# Side-chain substitutions in a minibinder against a Mesorhizobium S-layer protein

A largely helical site that mixes aliphatic and aromatic side chains with polar and charged groups poses a double problem. A binder must cover the nonpolar surface, yet any polar group it shields from water needs a new partner. The target here is an S-layer protein from an unclassified Mesorhizobium, and the minibinder has 84 residues. Every structure and outcome below reflects a computational prediction of the interface, not a laboratory measurement.

Target sequence: MGVPGSNMGDLLDVNKLRQAWSIWHETGHMYQQEDWTLGEIVETTVNIYSLNAQAHFGHPSRLKERDDSTGKTPLDLAARYLARKTRDFDNEKQMRASADDDDELWVRLVMFDQLRRGLGEDFYPKLHRYYREHPLDDANKQDAVKVQTFILRASTVANQDLTRFFSDWGLHIEQETADRLKRLNLPPADPQLSRVGLNVASR

Starting binder: MTAEEFLEFVLLIHKLYMPPDEFADRIIKRAGEKVVEYGDLKIRLRAEKEGDKIKLIIKFTDKGKTKTFRHIIKDGEITLVSVE

In silico complex, binder last:
Amino acid sequence: MGVPGSNMGDLLDVNKLRQAWSIWHETGHMYQQEDWTLGEIVETTVNIYSLNAQAHFGHPSRLKERDDSTGKTPLDLAARYLARKTRDFDNEKQMRASADDDDELWVRLVMFDQLRRGLGEDFYPKLHRYYREHPLDDANKQDAVKVQTFILRASTVANQDLTRFFSDWGLHIEQETADRLKRLNLPPADPQLSRVGLNVASR
Amino acid sequence: MTAEEFLEFVLLIHKLYMPPDEFADRIIKRAGEKVVEYGDLKIRLRAEKEGDKIKLIIKFTDKGKTKTFRHIIKDGEITLVSVE
């Protein structure tokens, strides 16, 4: 690849490509791994690859884009969600600025981006390799099981116990999963991992 | 940025997530084709097995103008064969 050739750029606007979120999004589906993609968040985790493309091209993060109608960014909404006394990752109403928004797509994406930003750029490549080398049996492909497996495998790949991080985000961690994490005897992740990238309001 | 640079990014940067032969196999399993559109830009990815190699063909169309990149994937390596 990479043979110097005719420049398609004569036919393509560079700014159009840099703003081509939908292209990054749709090609991202080709990289998604079924074994940790839940039906409800397919359109969230696909954007892990979209954010990677933005970072590569030096674009500002889509998570910092202000909604013209509300003045809020996805990071603002995530901070609001994380400030709640109780949190349920599966309850989109806790994440939305208004009842008719789809903010939960973006708020949930912040959690996945924090794993990249806080654990390092090699986290997702290692996670993909782990899942590629250890595919789930069909019996273990139910969404509830996939979530518990993801919690365990993300912690294993990070070499850090991510229990606090996922609990902060309101994911349900079954007792069996918690016991298995304890047996791994991993150092706990930085408790500030769930705050990475957020604007913390000062008083 | 050229179409070659864009294509190299999509195939190269994300290849840490997925080897090229697995990427092409996913296209084969999608009836051999994946189409992505953004405004007047259309990108068609096609893949098919041919003996011990896989052909991966990526066609850009923008306002009626077309450029086609043909690759061969063999032994885990992807090679650009032609541009039209």

At the start, the binder's first helix runs past target Tyr31, His56 and Pro125, its second helix meets target Met30, and its strands cover target Ile23. All substitutions are in the binder, and each design is made from the running best and compared with it.

1. Predicted affinity following L16Q and R30Q turns out higher. In the first helix, Gln16 rests against target Pro125 as leucine did, while adding a polar amide. Loop residue 30 loses its contact with target Met30, and binder Lys34 loses its salt bridge to target Glu26. These contacts do not explain the gain, and neither substitution can be credited alone. Both are carried forward.

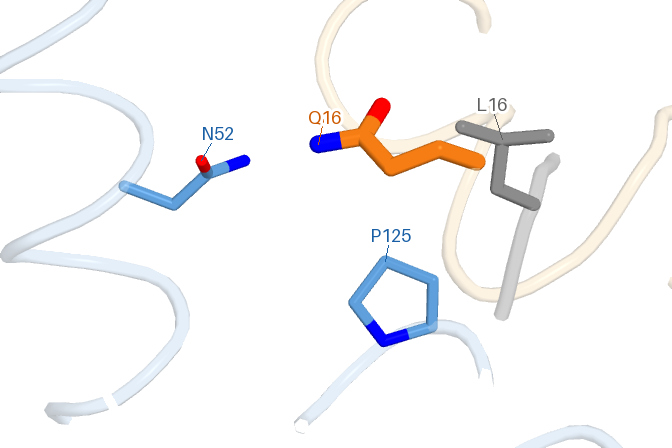
L16Q beside target Asn52 and Pro125, with the old side chain in gray, the new one in orange and target residues in blue. Each close-up shows one of several predicted models, with close polar atoms joined by dashes; the discussion ignores those that don't recur across predictions.

2. There is reason to expect that I13V with F23A makes binding much weaker. Ile13, in the first helix, lay against target His56, whereas valine only grazes target Asn52. Phe23, in the second helix, covered target Met30 and Tyr31, but alanine scarcely reaches the latter, and the binder shifts. Loss of nonpolar bulk is a plausible cause, and the pair is dropped.

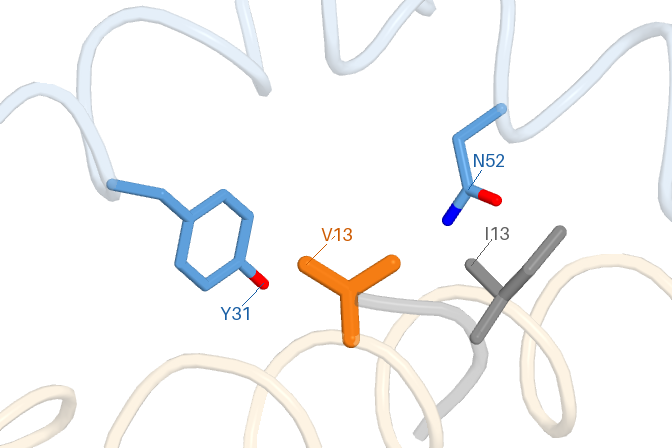
I13V near target Tyr31 and Asn52, with the old binder laid onto the new pose.

3. Were the binder to take on F9Y and D62S, the predicted result would be little change in binding. The binder moves, and first-helix residue 9 leaves target Trp24 for His56 and Phe57, hydrogen bonding to the histidine. In the third strand, Ser62 removes a negative charge close to target Asp10. Both changes look chemically reasonable, but together they bring no clear benefit and are not kept.

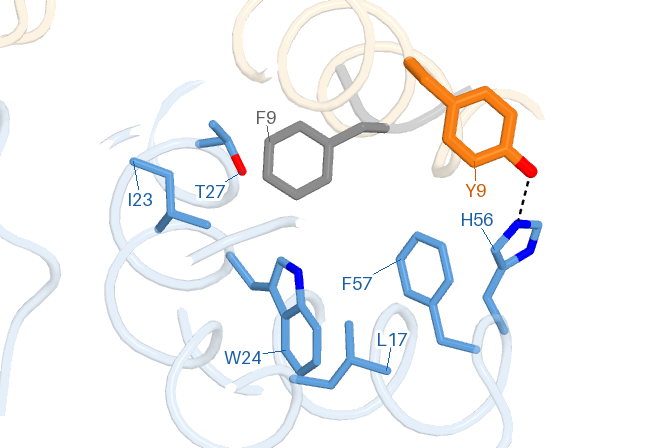
F9Y among target Leu17, Ile23, Trp24, Thr27, His56 and Phe57.

4. For the F23V variant, binding is expected to persist about unchanged. Although the pose adjusts, valine touches target Met30 and Tyr31 as phenylalanine did. This suggests that position 23 needs enough nonpolar surface to reach both, but not necessarily an aromatic ring. The running best keeps Phe23.

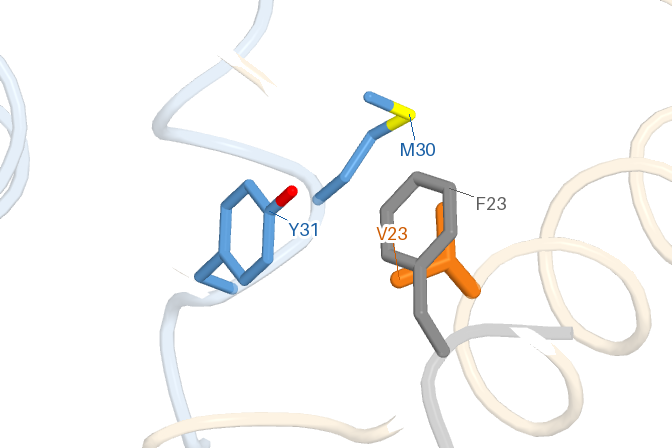
F23V with target Met30 and Tyr31.

5. When E22D and R26Y are introduced into the second helix, predicted binding declines. Asp22 forms a salt bridge with target Arg132, which glutamate merely touched. Arg26, however, donated hydrogen bonds to the target backbone at Met30, Tyr31 and Gln32, and in the shifted pose tyrosine only leans on Met30. The lost bonds may outweigh the new ion pair. Neither substitution is retained.

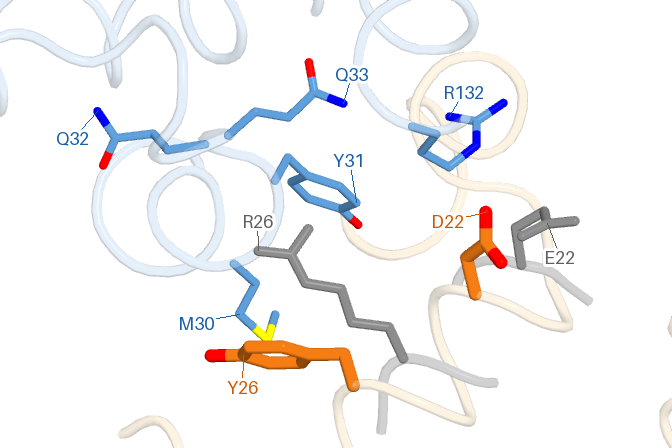
R26Y and E22D with target Met30, Tyr31, Gln32, Gln33 and Arg132.

6. The computed verdict on I13P with R26F is that binding worsens. The binder repositions, with Pro13 still against target His56, but Phe26 cannot replace arginine's hydrogen bonds and hardly meets target Met30. Proline also lacks the amide hydrogen that a helix relies on, so either change could be responsible. The pair is set aside.

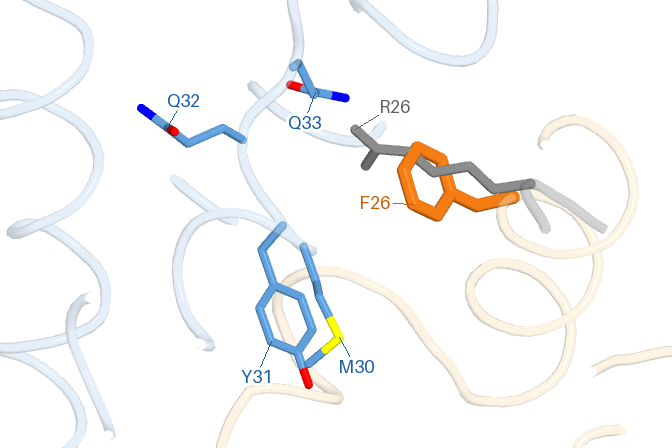
R26F with target Met30, Tyr31, Gln32 and Gln33.

7. Modelled affinity following Q16F turns out lower. Glutamine touched target Pro125, whereas phenylalanine reaches target Ile48, Tyr49, Tyr124 and His128 and makes a backbone hydrogen bond to that histidine. The binder shifts, however, and its Tyr38 leaves target Ile23. Accommodating the ring may cost more across the interface than it gains locally. Gln16 stays.

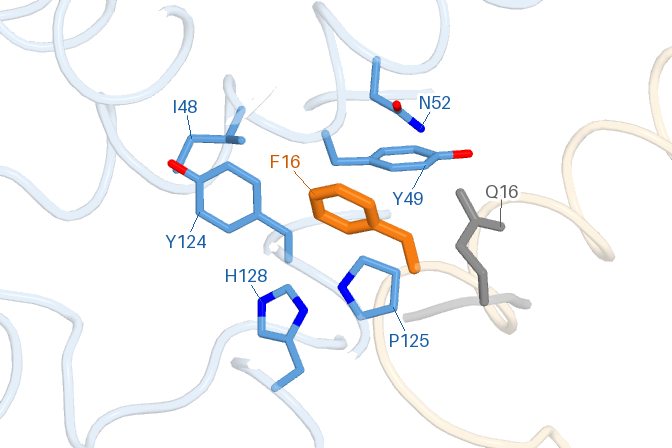
Q16F among target Ile48, Tyr49, Asn52, Tyr124, Pro125 and His128.

8. There is reason to expect that F9A with Y17N makes binding far weaker. Phe9 lay against target Trp24, while Tyr17, at the end of the first helix, nestled among target Tyr49, Asn52, Tyr124, Pro125 and His128. The variant cannot be placed reliably on the target, so its contacts are unknown. Removing both rings plausibly leaves the helix poorly anchored, and the design is discarded.

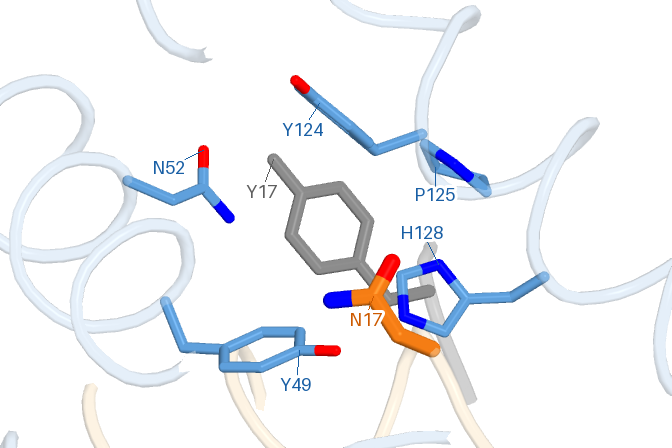
Y17N with target Tyr49, Asn52, Tyr124, Pro125 and His128.

9. Were the binder to take on H14D and P19E, the result would be a predicted loss of binding. In the first helix, His14 touched target Tyr31 and Tyr49, but aspartate keeps only Tyr31. In the following loop, Pro19 sat against target Arg132, which glutamate only brushes in the altered pose despite its opposite charge. Close fit may matter more than charge here. Neither substitution is adopted.

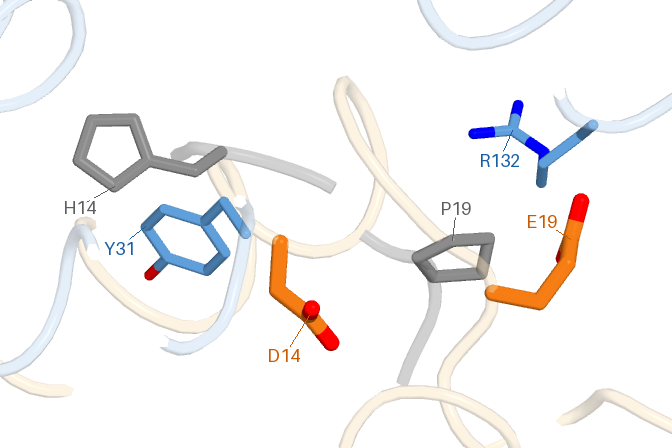
H14D and P19E near target Tyr31 and Arg132, with the old binder superimposed on the new pose.

10. For the variant with Y17N and K65R, binding is expected to deteriorate. Asn17 keeps the backbone hydrogen bond to target Arg132 and the contact with His128, but loses target Tyr49, Asn52, Tyr124 and Pro125. Residue 65, in the fourth strand, has no lasting contact as lysine or arginine, which makes the missing ring the likelier cause. The running best stands.

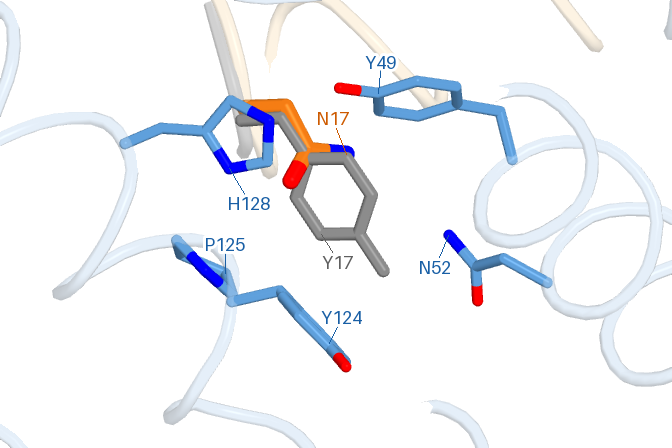
Y17N beside target Tyr49, Asn52, Tyr124, Pro125 and His128.

11. When E8D and Y17I are introduced into the running best, modelled binding declines. Glu8, in the first helix, hydrogen bonded to target His56, which the shorter aspartate scarcely reaches. Ile17 retains target Tyr49, His128 and the backbone bond to Arg132, but not Asn52, Tyr124 or Pro125. Both replacements appear to lack reach, and both are rejected.

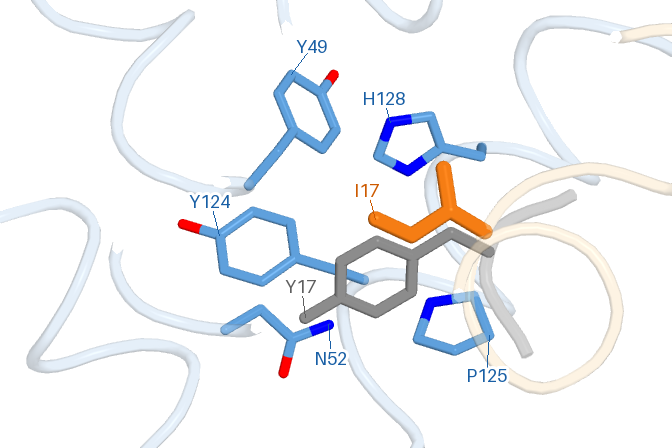
Y17I with target Tyr49, Asn52, Tyr124, Pro125 and His128.

12. The computed verdict on R26K with H71L is that binding improves greatly. Lys26 keeps the positive charge, lies along target Met30 and hydrogen bonds to its backbone, though arginine's bonds to target Tyr31 and Gln32 are absent. Residue 71, in the fourth strand, has no persistent target contact before or after. The binder settles differently, so that its Met1 engages target Gln19 and Ala20 and its Gln16 hydrogen bonds to target Asn52. The gain may come from this repositioning, which cannot be assigned to either substitution. Both are carried forward.

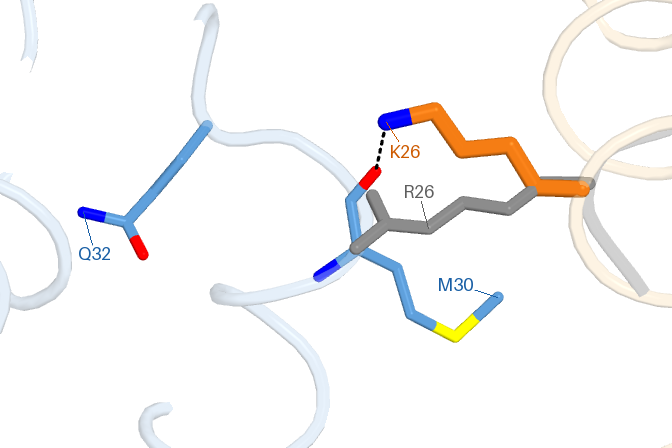
R26K near target Met30 and Gln32, with the old binder laid onto the new pose.

13. Predicted affinity following M18I and I43A turns out lower. Loop residue 18 touches target Tyr31 in either form. In the second strand, Ile43 met target Ile23, a contact that alanine does not maintain. Uncovering that nonpolar surface is a likely cost, although branching at position 18 could also contribute. The pair is not kept.

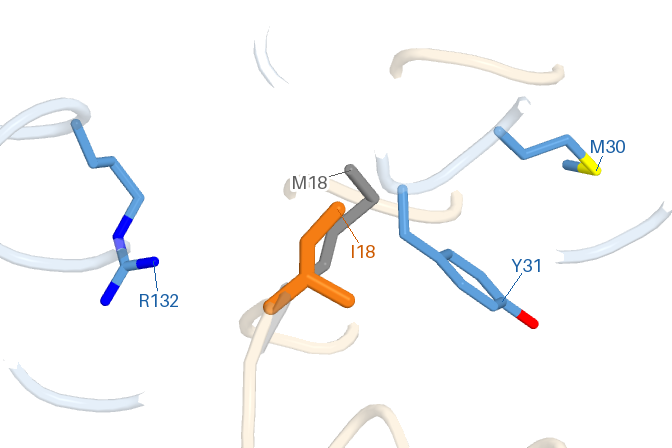
M18I with target Met30, Tyr31 and Arg132.

14. There is reason to expect that F23S with I43L makes binding much weaker. Leu43 preserves the contact with target Ile23, but Ser23 gives up target Met30 and Tyr31 and only skims Arg132. Binder Ile27 also parts from target Met30. Together with the alanine and valine variants, this suggests that position 23 needs a minimum of hydrophobic bulk. The running best is unchanged.

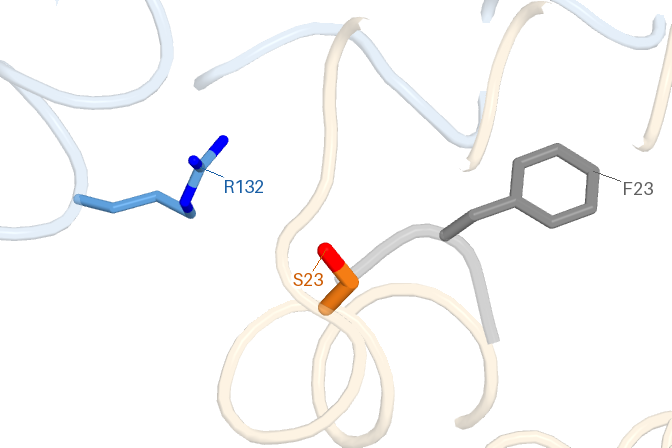
F23S with target Arg132.

15. Were the binder to take on I13P alone, the predicted result would be a large loss of binding. Ile13 now lies against target Tyr31, whereas proline finds no stable partner. The binder moves, and its Met1 loses target Gln19, Ala20 and Ile23. Proline plausibly distorts the first helix as well as removing a contact, and it is not retained.

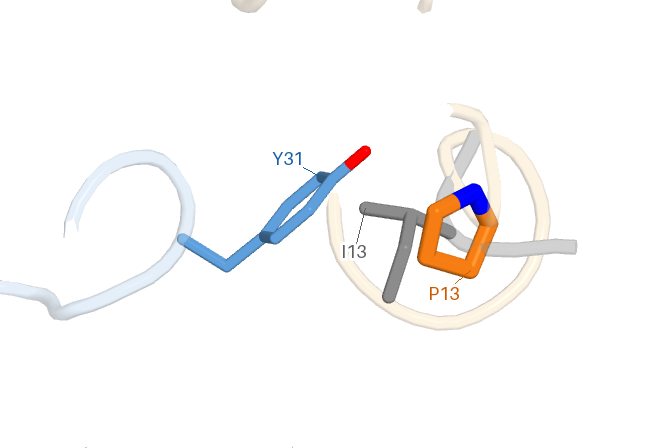
I13P with target Tyr31.

16. For the I13M variant, binding is expected to improve. Methionine keeps isoleucine's contact with target Tyr31 and extends to target Tyr49. Binder His14 gains contact with target Tyr31 as binder Phe9 loses it, and binder Ile27 leaves target Met30. A long, flexible side chain seems able to span the two tyrosines, which isoleucine, valine and proline did not. The substitution is kept.

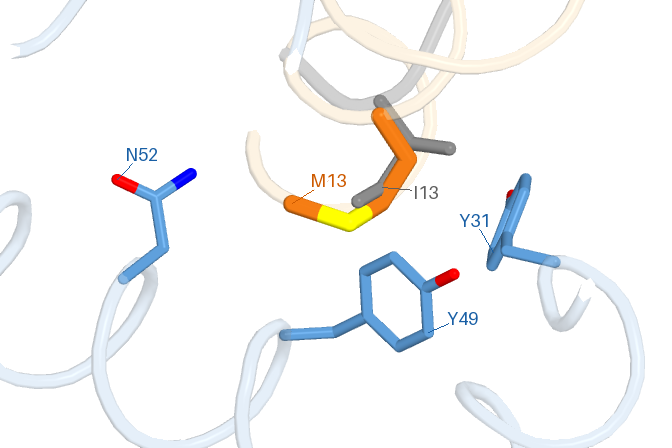
I13M with target Tyr31, Tyr49 and Asn52.

The best design overall carries I13M, L16Q, R26K, R30Q and H71L. It is predicted to bind far better than the starting binder, and its interface is modelled with confidence.

Final binder: MTAEEFLEFVLLMHKQYMPPDEFADKIIKQAGEKVVEYGDLKIRLRAEKEGDKIKLIIKFTDKGKTKTFRLIIKDGEITLVSVE

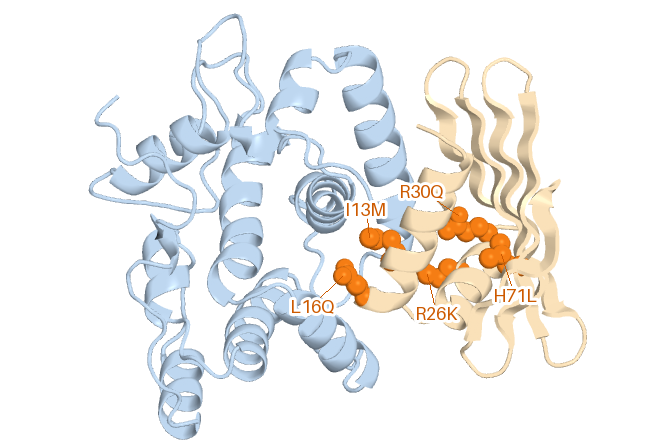
The whole final complex, with the target in pale blue, the binder in pale orange and the side chains that differ from the start as orange spheres.

The predictions favor an intact first helix bearing large side chains. Binder Tyr17 fills the patch formed by target Tyr49, Tyr124, Pro125 and His128, and binder Phe9 covers target Trp24, Thr27, Ala53 and Phe57, although tyrosine appears tolerable at position 9. Binder Met13, the only improvement isolated as a single substitution, spans target Tyr31 and Tyr49. Alongside these, binder Glu8 and Gln16 supply polar partners for target His56 and Asn52, respectively.

Beyond that helix, the predictions favor a hydrophobic residue of at least valine's size at binder position 23, over target Met30 and Tyr31. They also favor a flexible, positively charged donor at position 26 for the nearby target backbone, and aliphatic cover for target Ile23 from binder Met1, Val36, Leu41 and Ile43. They disfavor proline at binder position 13 and phenylalanine at 16. On the less direct evidence of paired substitutions, they also disfavor smaller residues at 17, alanine or serine at 23, aromatic rings at 26, alanine at 43, and acidic residues at 14 and 19.